# Substitutions in an antibody Fv against an Eisenbergiella helix-turn-helix regulator

Target, a helix-turn-helix transcriptional regulator from Eisenbergiella (possibly one domain): MNKYHLCHTFKEITGATMLEYLNNVRLSKAHSLLMDTGYSMEEIARETGFSSSLNLSRVFKKAYGMAPTQFRKRKESMR

Starting Fv, numbered sequentially along each chain: VH: QVQLQQSGAELMKPGASVKISCKATGYTFTKYEIAWVKQRPGHGLEWIGEIDPQNGGTNYNEKFKGKATFTADTSSNTAYMQLSSLTSEDSAVYYCARDNVFRMDFDYWGQGTTLTVSS VL: DIQMTQTTSSLSASLGDRVTISCRASQDVRNDVNWYQQKPDGTVKLLIYYANFLHSGVPSRFSGSGSGTDYSLTISNLEQEDIATYFCQQLLELPFTFGGGTKLEIK

Predicted complex (target, then binder):
Amino acid sequence: MNKYHLCHTFKEITGATMLEYLNNVRLSKAHSLLMDTGYSMEEIARETGFSSSLNLSRVFKKAYGMAPTQFRKRKESMR
Amino acid sequence: QVQLQQSGAELMKPGASVKISCKATGYTFTKYEIAWVKQRPGHGLEWIGEIDPQNGGTNYNEKFKGKATFTADTSSNTAYMQLSSLTSEDSAVYYCARDNVFRMDFDYWGQGTTLTVSS
Amino acid sequence: DIQMTQTTSSLSASLGDRVTISCRASQDVRNDVNWYQQKPDGTVKLLIYYANFLHSGVPSRFSGSGSGTDYSLTISNLEQEDIATYFCQQLLELPFTFGGGTKLEIK
């Protein structure tokens, strides 16, 4: 099964492209690192496989409704 | 059957303002962003910026700050771009595009809106 | 701003040919490159995303390749419907810039 056929089949079954799915997995890891460490956004992007801290931040904000740094501040203020 | 339908061609005078619409059908409007792109002969394609219909958040290309303003109306599934203080440099075709942030691409485009600014 | 350069502004080829369109970034864009087709009527479609993934519904004769600063779009078995202008775009950092385009004509 070639790459094109595998990608097409994946989308039919899951409702998302393979890259969309991968970036959701990367986002879950990024969320854990954001909560559990003091890593910078650049470090988190590098550790999770996002191409840049910008793209991690755009994906994160779309998913969680706010920027990662604001999300971390909100968590800290709830203590 | 994702579709972005843009408003029709505009003929405007310098100094005026214009509002271009982009109506989305065939998907959940708030799950994707809307990007705006300018095309002039000899200048290629320029990314103007984007809006997130979910929360109204925007990113503007610095070149277009003060020129372009984005809004979105989730009740009508329509994004808008207003261009102010029009000059002949604003004469172009303007596209809206669906920005798939999770995949980082513009996967569906509107048909384009031609704006002509002349005295 | 990251500049995307398509040095070939226009290209002429025969039906059935294999053509390659090049795009060079002013810095490493880490495969954050898309390719778009603009038909003569102005219709724009996504072809390739993230350097080498084929968008749904795009014929398999289209492919993308490259890394770092150098990226390419290849069309095998050129067909009449492939008459269009092809643009690359980087999405590594704002503003998301496009190449100047390569117009493809069939002799």

All structures and binding outcomes were computed predictions, not measurements.

## Trial 1: heavy Tyr32Glu, light Leu54Val

Heavy Tyr32 (CDR-H1) grazed target Glu20 and Lys62, and light Leu54 (CDR-L2) rested on target Tyr4. The predicted effect was a wash, so the starting design remained the baseline. Heavy Glu32 only brushed Lys62 and light Val54 still met Tyr4, suggesting that little had changed at either site.

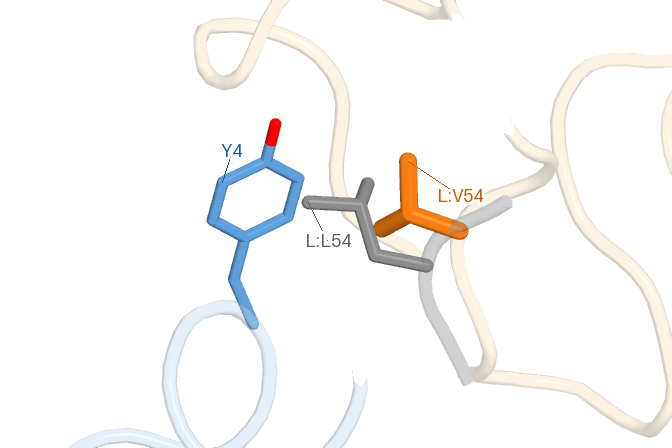
Light Leu54Val beside target Tyr4, with the old side chain gray, the new one orange and target residues blue. Here and below, any dashes link polar atoms that lie close in one sampled model; the description keeps to bonds found in a majority of the models.

## Trial 2: heavy Asn100Tyr, light Asp32Tyr

Heavy Asn100 (CDR-H3) hydrogen-bonded to target Glu20, and light Asp32 (CDR-L1) to target Ser51 and Asn55. With both replaced, predicted affinity fell sharply, and the pair was dropped. No reliable complex emerged. A bulky ring may have disrupted either polar contact.

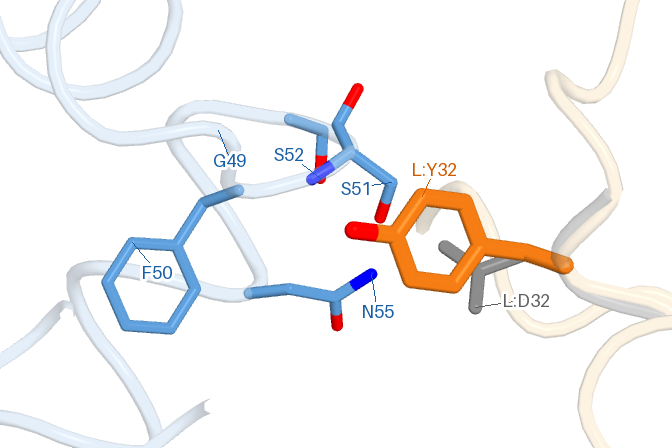
Light Asp32Tyr, overlaid on the baseline pose, near target Ser51 and Asn55.

## Trial 3: heavy Asn100His, Met104Tyr; light Tyr49Thr, Leu94Gln

Heavy Asn100 bonded to target Glu20, while heavy Met104, light framework Tyr49 and light Leu94 lay against target Asn55, Leu19 and Leu54, respectively. Modelled binding suffered badly, and the baseline stood. The pose was too uncertain to interpret, though heavy Asn100 had now been replaced in both variants that did not dock convincingly.

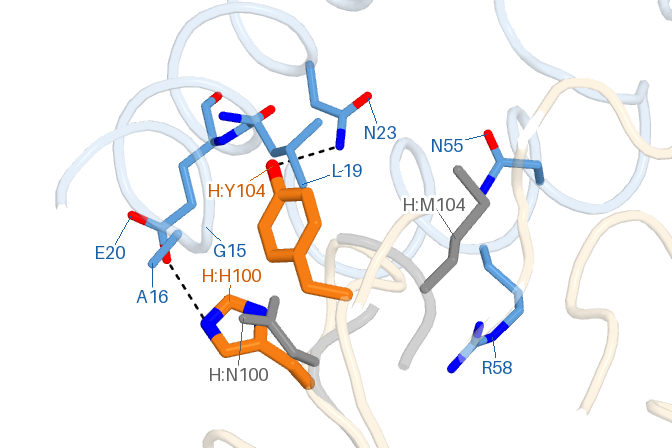
Heavy Met104Tyr and Asn100His near target Leu19, Glu20 and Asn55.

## Trial 4: heavy Tyr32Phe; light Arg30Phe, Leu92Lys, Leu94Lys

Heavy Tyr32 was peripheral. Light Arg30 bonded to the backbone of target Ser51, light Leu92 (CDR-L3) covered target Ser51 and Ser52, and light Leu94 met target Leu54. The predicted interaction lost much strength against the baseline, and the set was discarded. No dependable pose remained. Charged lysines may have been poor replacements for packing leucines.

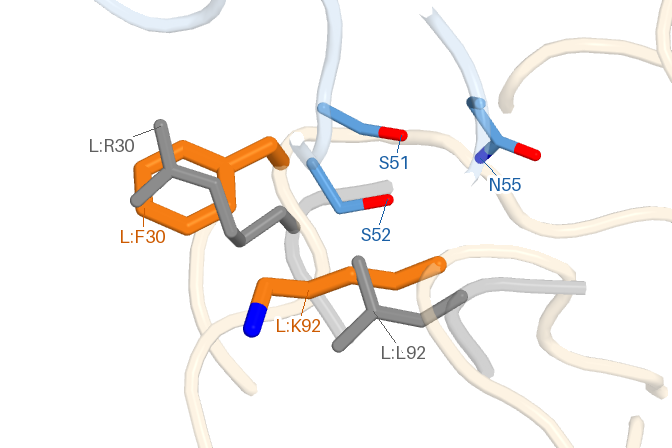
Light Leu92Lys and Arg30Phe near target Ser51, Ser52 and Asn55.

## Trial 5: heavy Thr30Asp, Phe102Met; light Asn52Thr, Ser56Arg

Heavy Thr30 made a backbone hydrogen bond with target Lys62, and heavy Phe102 sat against target Asn24, Val59 and Lys62. Light Asn52 bonded to target Lys3, and light Ser56 skimmed target Lys11. The computed result was a draw, leaving the baseline unchanged.

Heavy Asp30 kept the backbone bond, and heavy Met102 still reached Asn24 and Val59. Neither new light residue held a contact, so the Lys3 bond appeared dispensable.

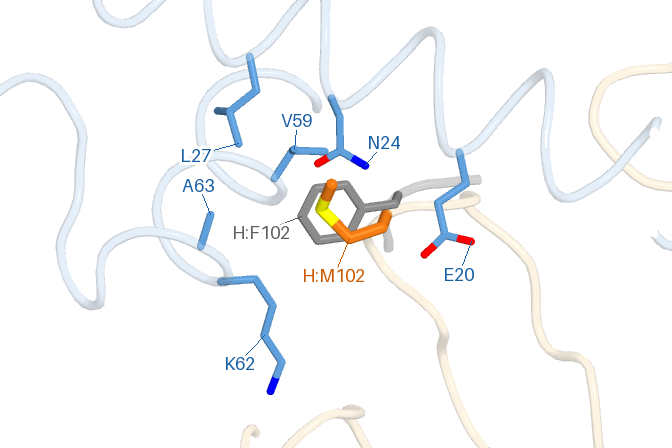
Heavy Phe102Met among target Asn24, Val59 and Lys62.

## Trial 6: heavy Phe102Thr; light Tyr49Arg, Leu91Phe, Leu92Phe

Heavy Phe102 lay on target Val59 and its neighbors, and light Tyr49 on target Leu19. Light Leu91 and Leu92 made backbone hydrogen bonds with target Asn55 and Ser52. With these substitutions, expected affinity dropped steeply, and none was kept. The Fv could not be placed with confidence. Lost hydrophobic packing and crowding in CDR-L3 were both plausible causes.

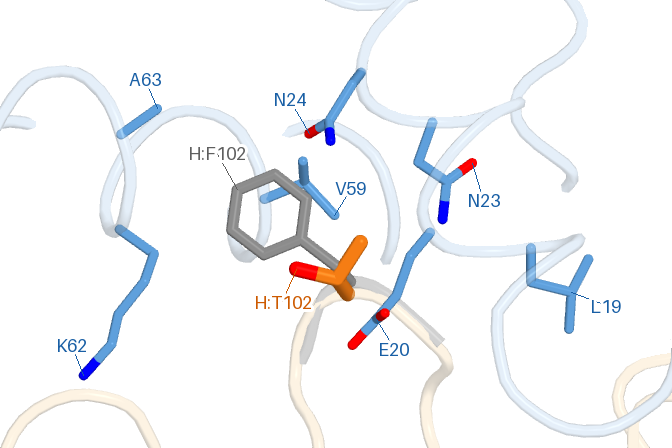
Heavy Phe102Thr near target Asn23, Asn24 and Val59.

## Trial 7: light Arg30Leu, Leu92Arg

Light Arg30 and Leu92 both lay against the target loop at Ser51. Predicted binding suffered, and the baseline was retained. Light Leu30 scarcely reached Ser51. Light Arg92 took over the hydrogen bond to its backbone, but the bond to target Ser52 vanished. Moving the arginine apparently did not reproduce the original fit.

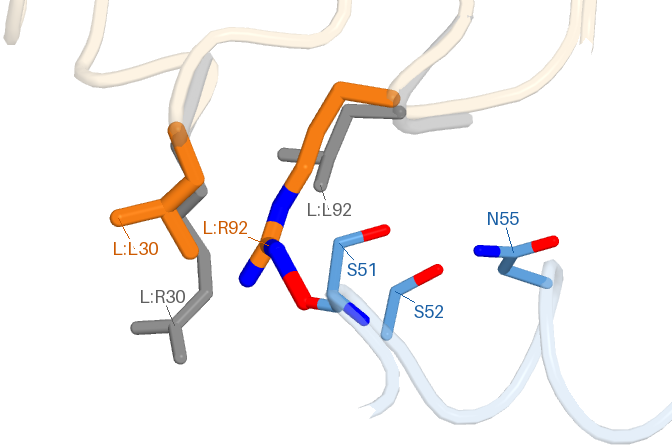
Light Leu92Arg and Arg30Leu beside target Ser51 and Ser52.

## Trial 8: heavy Glu50Ile, light Leu91Ser

Heavy Glu50 (CDR-H2) formed a salt bridge with target Arg58, and light Leu91 bonded through its backbone to target Asn55. The modelled interaction kept about the strength of the baseline, which stayed in place. Both bonds disappeared, but heavy Val101 gained a backbone bond to Asn55. That shift, and heavy Asp99 still pairing with Arg58, may have cushioned the losses.

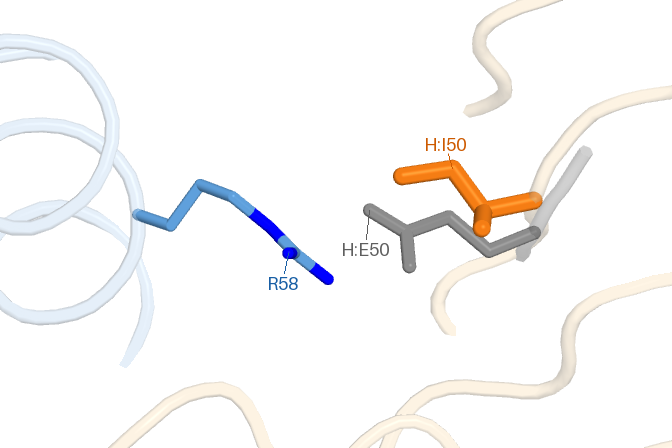
Heavy Glu50Ile beside target Arg58.

## Trial 9: heavy Gly57Glu, Phe102Met

Heavy Gly57 (CDR-H2) had no lasting contact, while heavy Phe102 touched target Asn24, Val59 and Lys62. The pair was a predicted improvement and became the baseline.

Heavy Glu57 formed a salt bridge with target Lys61, and heavy Met102 packed against target Asn23, Asn24 and Val59. Since Met102 had appeared in a neutral set in trial 5, the new charge pair was the likelier cause, though it was not tested alone.

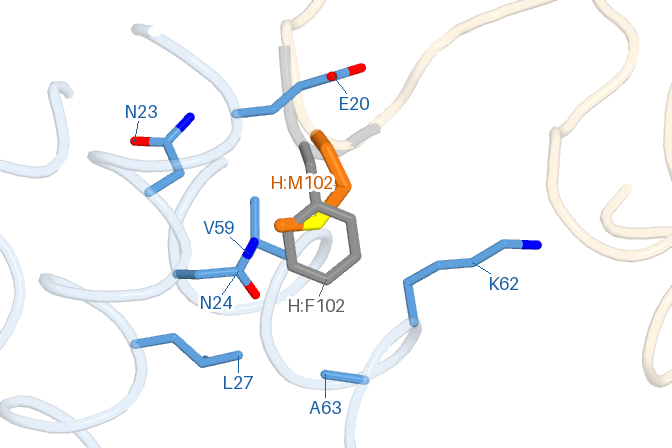
Heavy Phe102Met among target Asn23, Asn24 and Val59.

## Trial 10: heavy Glu33Asp, Arg103Gly

Heavy Glu33 (CDR-H1) paired with target Arg58, and heavy Arg103 (CDR-H3) stretched over target Thr17, Leu19 and Glu20. With both changed, computed affinity rose, and both were carried forward.

Heavy Asp33 paired with target Lys62 instead. Heavy Gly103 made only faint contact, but light Tyr49 reached Thr17 and heavy Val101 reached Lys62. Removing a long, charged side chain may have let its neighbors settle, although the shorter acid could equally have contributed.

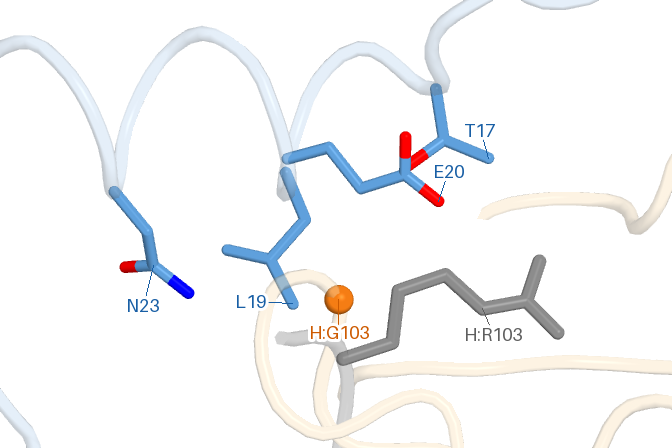
Heavy Arg103Gly near target Thr17, Leu19 and Glu20.

## Trial 11: heavy Asp33Glu; light Phe53Arg, Leu54Phe, Phe96Leu

Heavy Asp33 paired with target Lys62. Light Phe53 rested on target Met18, light Leu54 on target Tyr4, and light Phe96 on target Leu54 and Arg58. Predicted binding suffered heavily, and the set was rejected. No trustworthy pose was found. Heavy Glu33 had been compatible with docking earlier, which cast more suspicion on the light substitutions.

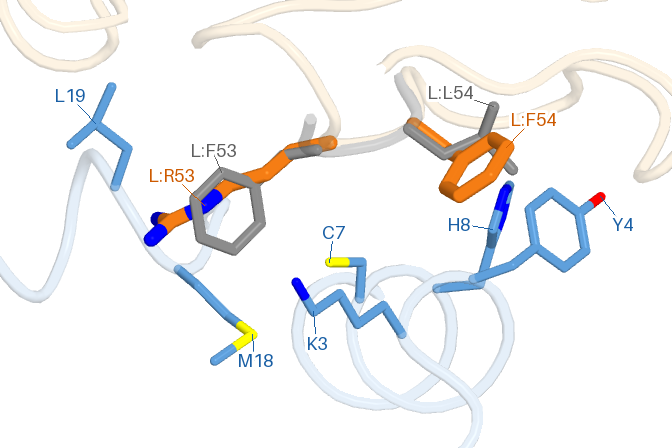
Light Leu54Phe and Phe53Arg near target Tyr4, Cys7 and Met18.

## Trial 12: heavy Asn55Asp; light Val29Ile, Leu91Val, Glu93Gly

Heavy Asn55 (CDR-H2) and light Val29 made no steady contact. Light Leu91 bonded to target Asn55, and light Glu93 grazed target Leu54. The predicted interaction gained strength over the baseline, and all four were adopted.

Heavy Asp55 and Asp52 both gained salt bridges to target Lys61, and heavy Asp33 added one to target Arg58. The three light positions made essentially the same contacts as before. Better charge matching was the most visible explanation, but no substitution was isolated.

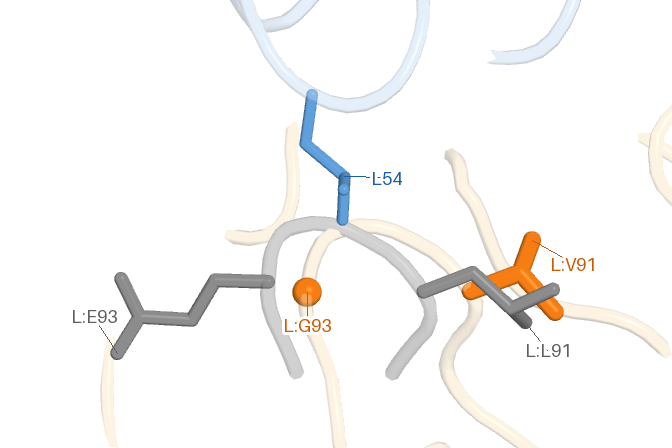
Light Leu91Val and Glu93Gly near target Leu54.

## Trial 13: heavy Tyr32His, light Val91Ile

Heavy Tyr32 brushed target Lys62, and light Val91 bonded to target Asn55. The modelled effect was a wash, and neither was retained. Both contacts persisted, as expected for a marginal touch and a bond made by the backbone.

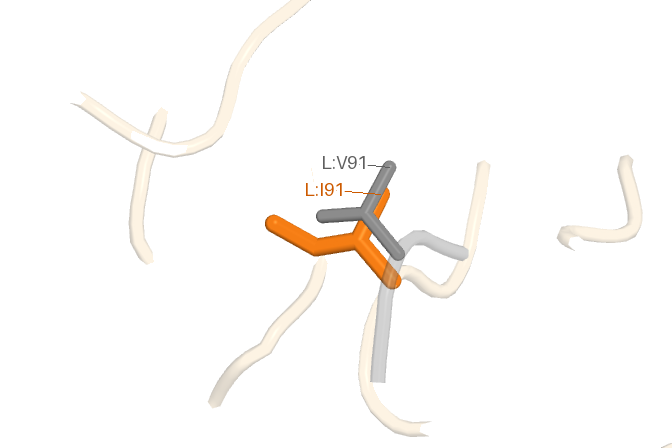
Light Val91Ile, with no target residue close enough to be drawn.

## Trial 14: heavy Lys31Ser; light Asp32Tyr, Phe53Pro, Phe96Tyr

Heavy Lys31 skimmed target Lys62. Light Asp32 bonded to target Ser51 and Asn55, light Phe53 lay on target Met18, and light Phe96 on target Arg58. With these substitutions, predicted affinity held steady, and so did the baseline.

Light Tyr32 hydrogen-bonded to target Arg26, light Tyr96 did so to Arg58, and light Pro53 still met Met18. The backbone bonds of light Val91 and Leu92 were lost, perhaps cancelling the gains. Light Tyr32 was tolerated here, pointing tentatively to heavy Asn100Tyr as the problem in trial 2.

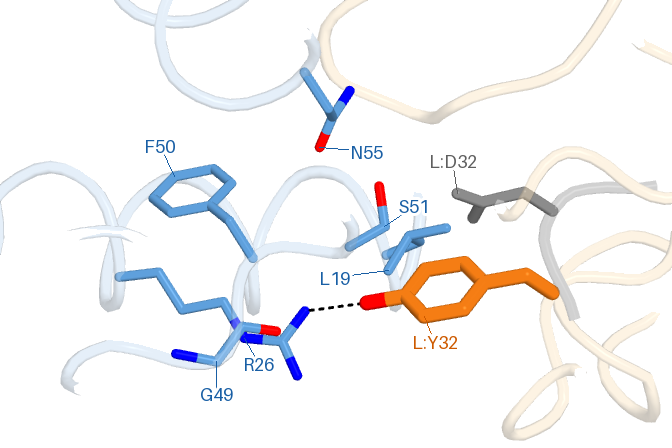
Light Asp32Tyr near target Arg26, Ser51 and Asn55.

## Trial 15: heavy Lys31Tyr, Met104Tyr

Heavy Lys31 lay at the fringe near target Lys62, and heavy Met104 packed against target Leu19 and Asn55. Computed binding suffered, and the pair was set aside. Heavy Tyr31 stayed marginal, while heavy Tyr104 kept its packing and added a hydrogen bond to target Asn23. These contacts did not explain the decline.

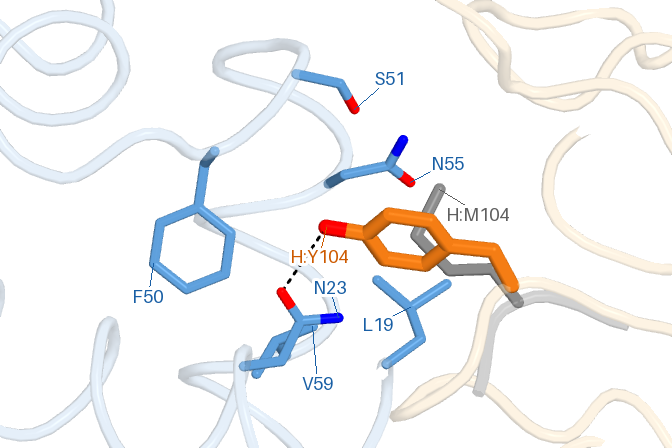
Heavy Met104Tyr among target Leu19, Asn23 and Asn55.

## The final design

The best design came from trial 12. It carried heavy Glu33Asp, Asn55Asp, Gly57Glu, Phe102Met and Arg103Gly, with light Val29Ile, Leu91Val and Glu93Gly. Its interface was confidently modelled, and its predicted binding was far better than at the start.

Final sequence: VH: QVQLQQSGAELMKPGASVKISCKATGYTFTKYDIAWVKQRPGHGLEWIGEIDPQDGETNYNEKFKGKATFTADTSSNTAYMQLSSLTSEDSAVYYCARDNVMGMDFDYWGQGTTLTVSS VL: DIQMTQTTSSLSASLGDRVTISCRASQDIRNDVNWYQQKPDGTVKLLIYYANFLHSGVPSRFSGSGSGTDYSLTISNLEQEDIATYFCQQVLGLPFTFGGGTKLEIK

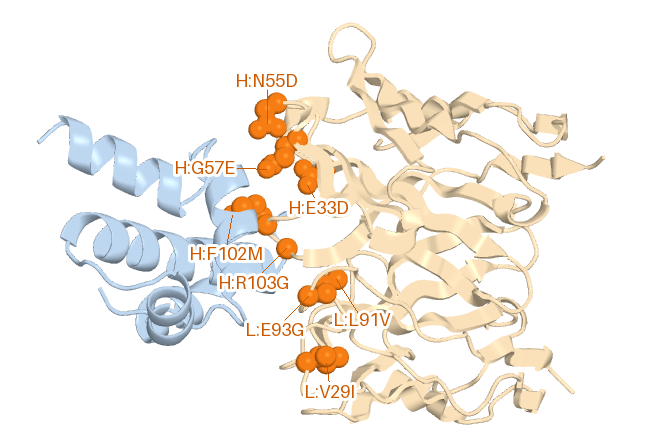
The final complex, with the target pale blue, the binder pale orange and side chains differing from the start as orange spheres.

## What the predictions favored

The predictions favored acidic side chains facing the target's basic helical patch of Arg58, Lys61 and Lys62. Heavy Asp33, Glu50, Asp52, Asp55, Glu57 and Asp99 supplied them, and each improvement added or repositioned one.

Around that patch, they favored hydrophobic packing: heavy Val101 and Met102 against target Arg58, Val59 and Lys62; heavy Met104 and light Tyr49, Tyr50 and Phe53 over target Met18 and Leu19; light Leu94 on target Leu54; and an aromatic light residue 96 on Arg58. Heavy Asn100 suited target Glu20, and heavy position 103 needed no side chain. Light Arg30, Asp32 and Leu92 held the target's Ser51 to Asn55 stretch, with a non-aromatic residue at light 91.

Every variant that replaced heavy Asn100 or Met104, or light Arg30, Tyr49, Leu92 or Leu94, was predicted to bind worse. Those substitutions always came in groups, so the case for avoiding any single one remained an inference.